# Editing a minibinder against glycine cleavage system H protein

The target is the glycine cleavage system H protein from Methylophaga.

Target sequence: MVDVNQRFFSSQHIWLTPLDGGNELRLGISEFLQDQLGDITHVHLPVIGQNYYIGDSLFVIESMKSATEFYSLLTGVVTAVNLPLTDTPQLINQDPFDTGWLCQMNVSDITHLPETLMSLAAYEAMLDG

Starting binder sequence: SEARERIRELYQEYFDELQAENRAELDRLKAGDSEDRAAFVELREQLYGKAWLRAVRRVRAEQ

The predicted pose of the binder on its target:
């Protein structure tokens, strides 16, 4: 279980959680976004071992109404993906912060995350309008 | 509430517009400098954030 207070959020509603012992991040989508998208029917996960640069397409989430493409905010190598999502994509709807995680990336310098990333409090304030 | 649901509907339209624009720009940047990609991503993050506020303000103006 990762500490939610260490989680960062993008304006595209991606959460990023540093993992202990290195330059590795776990990524998923926020509770707000899974609710916005509705029932998720398919996920296109990234390729383990592949290098992704800032701006590359990282994963795609398909719902009943749309397909949403998410771009990498970081340059790094994908080290793990949540394979259960290939058979059970609704895990994202049920538990987006834990069992519904999407992928993990090893990045070159975890201390220099983009300045656009928000704390949970800042992200929630953005959504309150 | 009805207002919140209307905001979410309008936001989805703006979000989809941003998604369509991103694909064209990101294809052009794949072979580019990492600084250019970082600047693009930073700008797009700001636009996604502004899209939510834009939807909120528009729905409030309709009330």
């Amino acid at each position: 279980m990762v500490d939610v207070n260490q989680r960062f959020f993008s304006s595209q509603h991606i959460w990023l959680t540093p993992l202990d012992g290195g330059n590795e991040l776990r990524l998923g989508i926020s509770e707000f976004l899974q609710d916005q998208l509705g029932d998720i029917t398919h996920v296109h996960l990234p390729v383990i071992g592949q290098n992704y640069y800032i701006g590359d397409s990282l994963f795609v989430i398909e719902s009943m109404k749309s397909a949403t493409e998410f771009y990498s905010l970081l340059t790094g190598v994908v080290t793990a993906v949540n394979l259960p999502l290939t058979d059970t994509p609704q895990l994202i709807n049920q538990d987006p912060f834990d069992t519904g995680w999407l992928c993990q990336m090893n990045v070159s310098d975890i201390t220099h995350l983009p300045e656009t990333l928000m704390s949970l409090a800042a992200y929630e304030a953005m959504l309150d309008g | 509430s009805e207002a919140r649901e209307r905001i979410r509907e309008l936001y989805q339209e703006y979000f989809d517009e941003l998604q369509a624009e991103n694909r064209a720009e990101l294809d052009r940047l794949k072979a580019g400098d990492s600084e250019d990609r970082a600047a693009f991503v930073e700008l797009r993050e700001q636009l996604y954030g502004k899209a939510w506020l834009r939807a909120v303000r528009r729905v409030r103006a309709e009330q």

Nothing here is measured at the bench: both the structures and the effects of the edits are computed predictions.

## Variant 1: Y11N

Problem: What happens when Y11, in the binder's first helix, becomes asparagine?

Solution: Predicted affinity decreases sharply. Y11 hydrogen-bonds to target H13 and rests against target F32, whereas the variant cannot be placed on the target with confidence. Asparagine may be too short to reach H13, and it has no ring to offer F32.

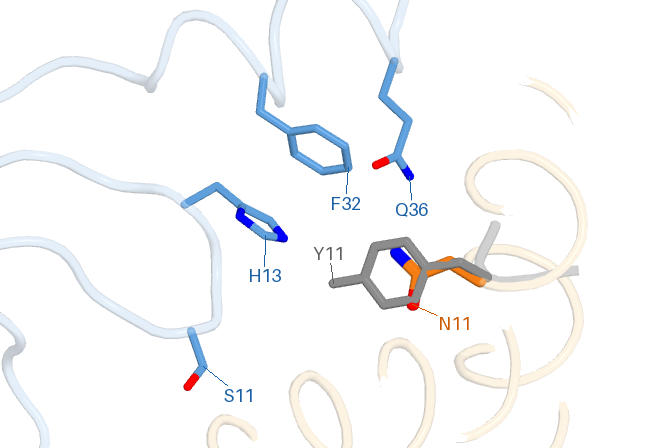
Y11N near target S11, H13, F32 and Q36, with the old side chain in gray, the new one in orange and target residues in blue. In every panel, a dashed line is a polar contact in that particular model; the text counts only contacts that most of the models share.

## Variant 2: Y11K

Problem: How does lysine fare in place of Y11?

Solution: The modelled interaction gets much weaker, again with no reliable binding arrangement. Lysine has length, but its positive tip may be a poor substitute for tyrosine beside target H13 and F32. The starting design remains the baseline.

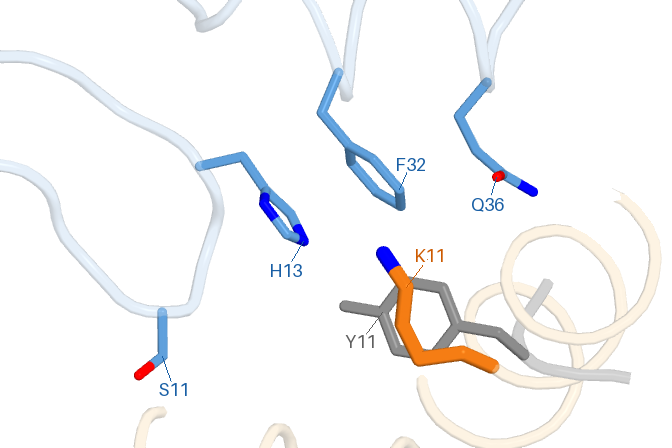
Y11K, laid onto the earlier design's pose, with target S11, H13, F32 and Q36.

## Variant 3: Y11E and W52M

Problem: What if Y11 becomes glutamate while W52, in the second helix, becomes methionine?

Solution: Predicted affinity increases, and both edits enter the baseline. E11 gives up the packing on target F32 but keeps the hydrogen bond to H13 and adds one to Q36, as suits a good acceptor. M52 loses tryptophan's hydrogen bonds to the target backbone at M126 and L127, and fits its flexible, nonpolar chain against those residues and F32.

The first helix also trades contacts. Binder R4 and I7 now meet target F32, and R4 forms a salt bridge with target D128, while binder Q12, F15 and Q19 lose interactions with target Q36, T68 and E69, respectively. Neither edit can take the credit alone.

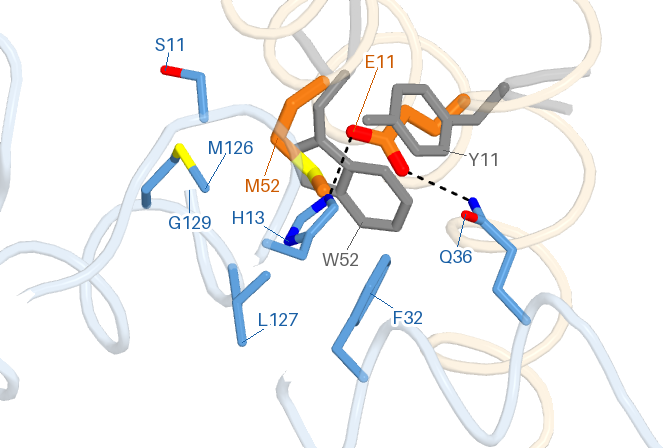
Y11E and W52M with target residues including H13, F32, Q36, M126 and L127.

## Variant 4: R4N

Problem: What does asparagine do in place of R4, near the start of the first helix?

Solution: The modelled interface deteriorates badly. R4 lies against target F32 and L127 and pairs with D128, while the variant has no dependable docking position. A short, neutral side chain presumably lacks both the reach and the charge for this job.

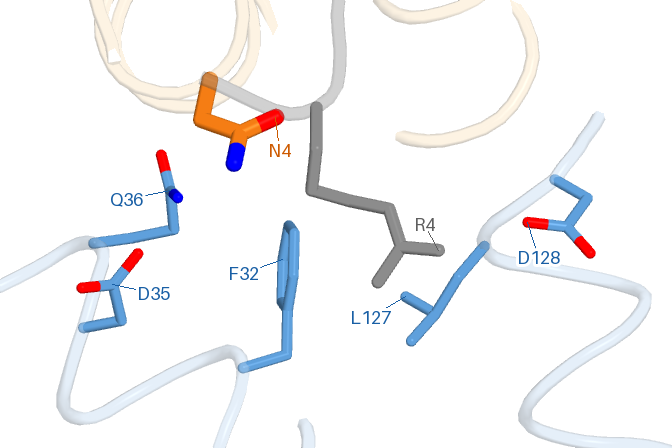
R4N with target F32, D35, Q36, L127 and D128.

## Variant 5: Y48F

Problem: Does it matter if Y48, in the second helix, loses its hydroxyl and becomes phenylalanine?

Solution: Here the edit is predicted to be harmless, though it brings no clear gain and is not kept. The hydrogen bond to target Q12 disappears, but the ring still sits against target S11 and Q12, which seems enough in this baseline.

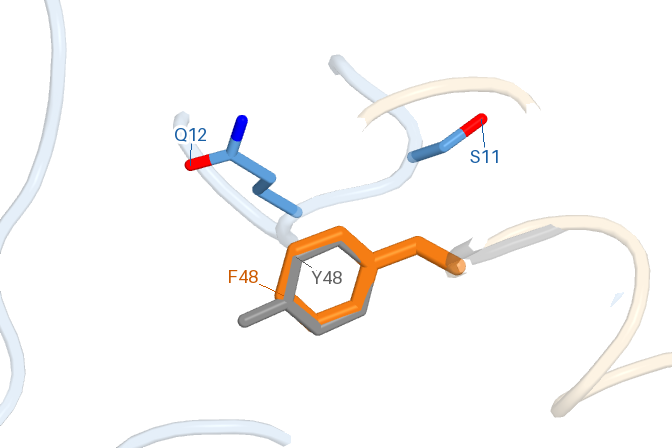
Y48F beside target S11 and Q12.

## Variant 6: R8A

Problem: What follows from trimming R8, in the first helix, to alanine?

Solution: The modelled interaction gets stronger, and R8A joins the baseline. The salt bridge to target D35 is gone, yet A8 still touches target F32 and Q36 and keeps the backbone hydrogen bond to Q36. An exposed salt bridge often contributes little, and a small, helix-favoring residue may let the helix settle more comfortably.

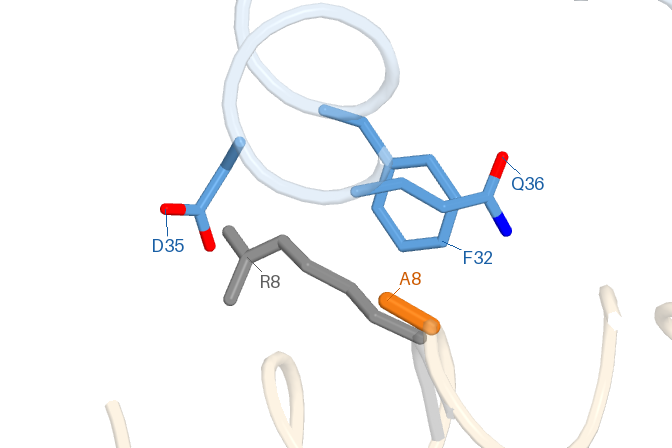
R8A with target F32, D35 and Q36.

## Variant 7: Y48F

Problem: With A8 in place, how does Y48F fare?

Solution: Predicted affinity decreases, so tyrosine stays. Either ring contacts target S11 and Q12, so the local contacts do not explain the drop. Farther away, binder E11 loses its hydrogen bond to target Q36, and binder R60 no longer packs against target G129. The effect of an edit can evidently depend on the sequence around it.

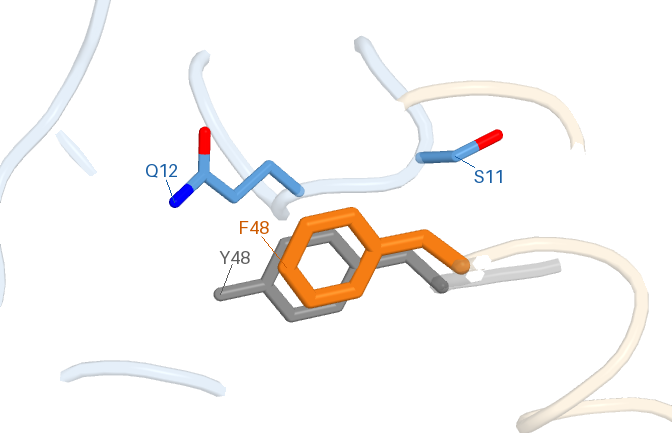
Y48F with target S11 and Q12.

## Variant 8: F40L

Problem: What is the effect of leucine in place of F40, in the second helix?

Solution: This edit is predicted to be very harmful. F40 leans on Y71, in a target strand, and with leucine the binder's placement becomes uncertain. Both side chains are hydrophobic, so the flat aromatic face may be what matters.

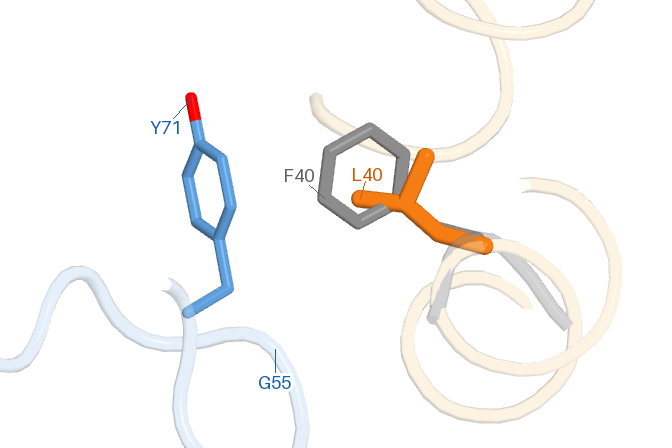
F40L, superimposed on the earlier design's pose, with target G55 and Y71.

## Variant 9: I7M and Q12L

Problem: What if the binder's first helix takes methionine at I7 and leucine at Q12?

Solution: The modelled interaction gets far weaker. In the baseline, I7 contacts target F32 and binder Q12 only grazes target Q36. The variant yields no trustworthy complex to inspect, and the loss could come from either edit or from both.

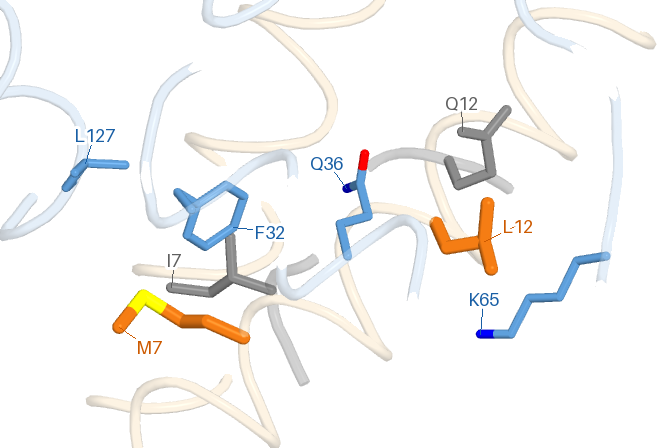
I7M and Q12L with target F32, Q36, K65 and L127.

## Variant 10: R4V

Problem: How does the design respond to valine at R4?

Solution: Predicted affinity decreases steeply. In the current baseline, R4 forms salt bridges with target E124 and D128 and lies along L127. V4 reaches only target F32. Binder A8 and E11 also lose their hydrogen bonds to target Q36, and R60 its packing with target G129, suggesting that arginine helps position the whole binder.

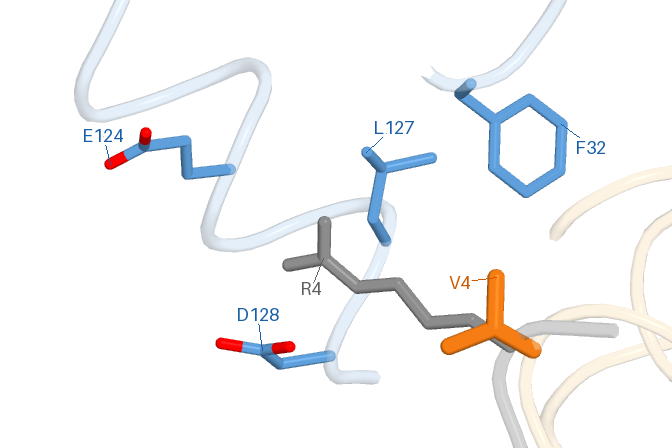
R4V with target F32, E124, L127 and D128.

## Variant 11: R37K and R60H

Problem: What happens when R37 becomes lysine and R60 histidine, at opposite ends of the second helix?

Solution: Predicted affinity is essentially unchanged, and the baseline keeps both arginines. R37 hydrogen-bonds to the backbone of target G55 and pairs with D56, whereas K37 merely brushes target I54 and G55. H60 still rests on target G129, but its hydrogen bond moves from the backbone of G129 to that of D128. The R37 salt bridge looks dispensable, unless the edits offset each other.

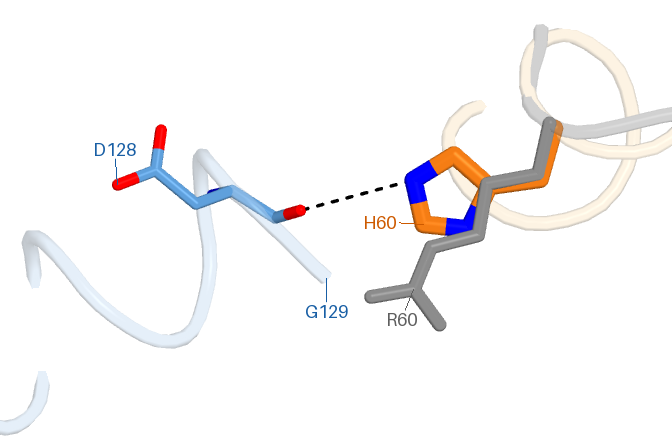
R60H with target D128 and G129.

## Variant 12: I7V

Problem: What does shortening I7 to valine do?

Solution: The modelled interaction stays about as strong, and I7 is retained. Both branched side chains contact target F32, so isoleucine's extra carbon appears to add little.

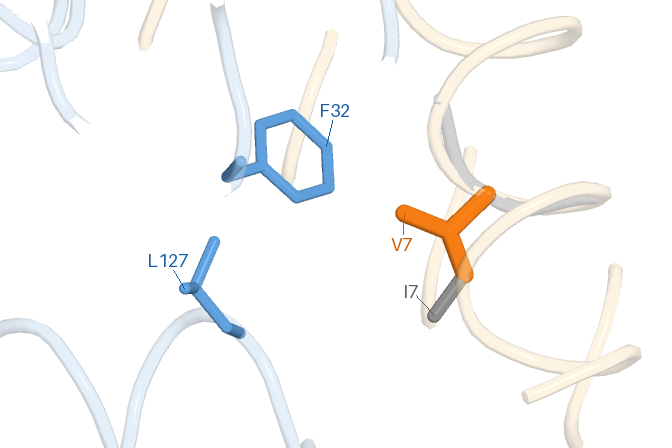
I7V with target F32 and L127.

## Variant 13: E45H

Problem: How does histidine fare at E45, midway along the second helix?

Solution: The modelled interface deteriorates severely. E45 hydrogen-bonds to the target backbone at S11 and Q12 and nestles against S11 and L73. With histidine, no convincing bound arrangement emerges. A carboxylate is well suited to a loop's backbone NH groups, and a ring probably cannot reproduce that fit.

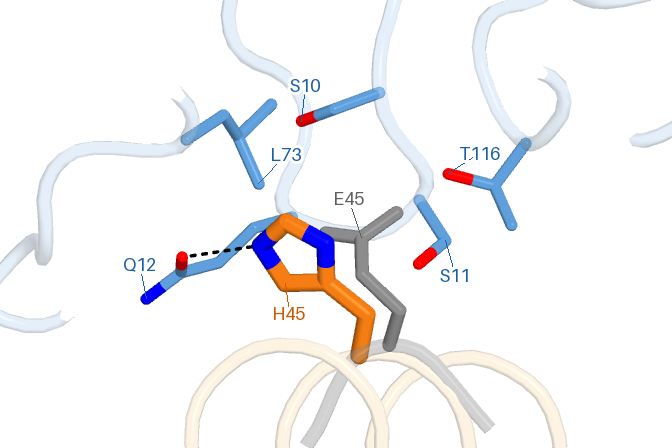
E45H with target S10, S11, Q12, L73 and T116.

## Variant 14: E45T

Problem: What about the smaller threonine at E45?

Solution: Predicted affinity decreases greatly. T45 touches only target T116, giving up the hydrogen bonds to the target's S11 and Q12 backbone and the contact with L73. Threonine is polar but seems too short to engage the loop.

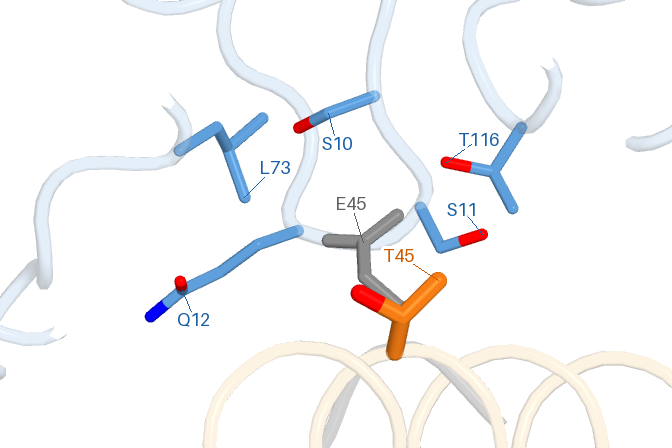
E45T with target S10, S11, Q12, L73 and T116.

## Variant 15: R4H

Problem: What changes when R4 becomes histidine?

Solution: The modelled interaction gets weaker. H4 meets target F32 in place of E124, D128 and L127. As with valine, the hydrogen bonds to target Q36 and the packing of binder R60 are lost. Histidine is mostly neutral, which probably makes it a poor partner for the target's acidic patch.

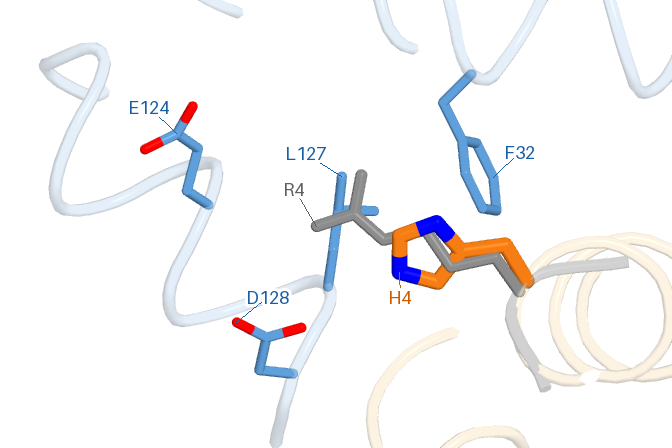
R4H with target F32, E124, L127 and D128.

## Variant 16: R4N

Problem: How does R4N behave now that the baseline carries A8?

Solution: Once more, it is predicted to be very harmful. N4 scarcely reaches target F32, and the salt bridges to E124 and D128 vanish. Binder E45 gains a backbone hydrogen bond to target S11, but E11 loses its bond to target Q36 and R60 its packing against target G129. R4 stays.

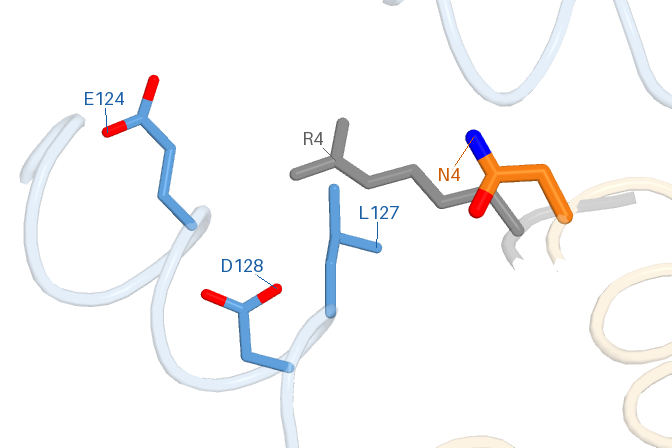
R4N with target E124, L127 and D128.

## Variant 17: G49A

Problem: What comes of replacing G49, in the second helix, with alanine?

Solution: The modelled interface improves, and the edit is kept. Glycine and alanine both just skim target S11, so contacts do not account for the gain. Alanine favors helices much more than glycine does, and may steady the stretch carrying binder E45, Y48 and M52.

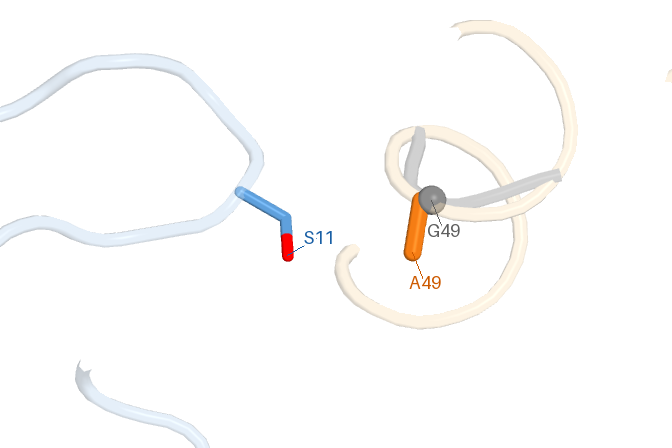
G49A beside target S11.

## The design with R8A, Y11E, G49A and W52M

The best design carries these four edits. Its predicted affinity is far higher than that of the starting design, and its interface is modelled with confidence.

Final binder sequence: SEARERIAELEQEYFDELQAENRAELDRLKAGDSEDRAAFVELREQLYAKAMLRAVRRVRAEQ

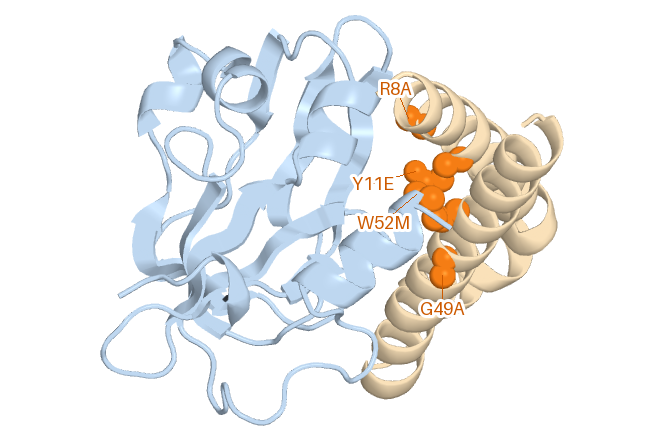
The whole final complex, with the target in pale blue, the binder in pale orange and the side chains that differ from the start as orange spheres.

## What this target wants from a binder

On the first helix, the predictions favor arginine at position 4, long and positive enough to pair with target D128 and sometimes E124. Near target F32, they favor compact nonpolar residues: isoleucine or valine at 7 and alanine at 8. Glutamate at 11 bonds to target H13 and Q36, though its benefit is seen only together with methionine at 52, which covers target F32, M126 and L127.

On the second helix, they favor phenylalanine at 40 against target Y71, glutamate at 45 for the backbone of target S11 and Q12, tyrosine at 48 over the same loop, and alanine rather than glycine at 49. Positions 37 and 60 appear more tolerant.

The predictions argue against asparagine, valine or histidine at 4, asparagine or lysine at 11, leucine at 40, histidine or threonine at 45, and I7M combined with Q12L. They also disfavor phenylalanine at 48 once position 8 is alanine.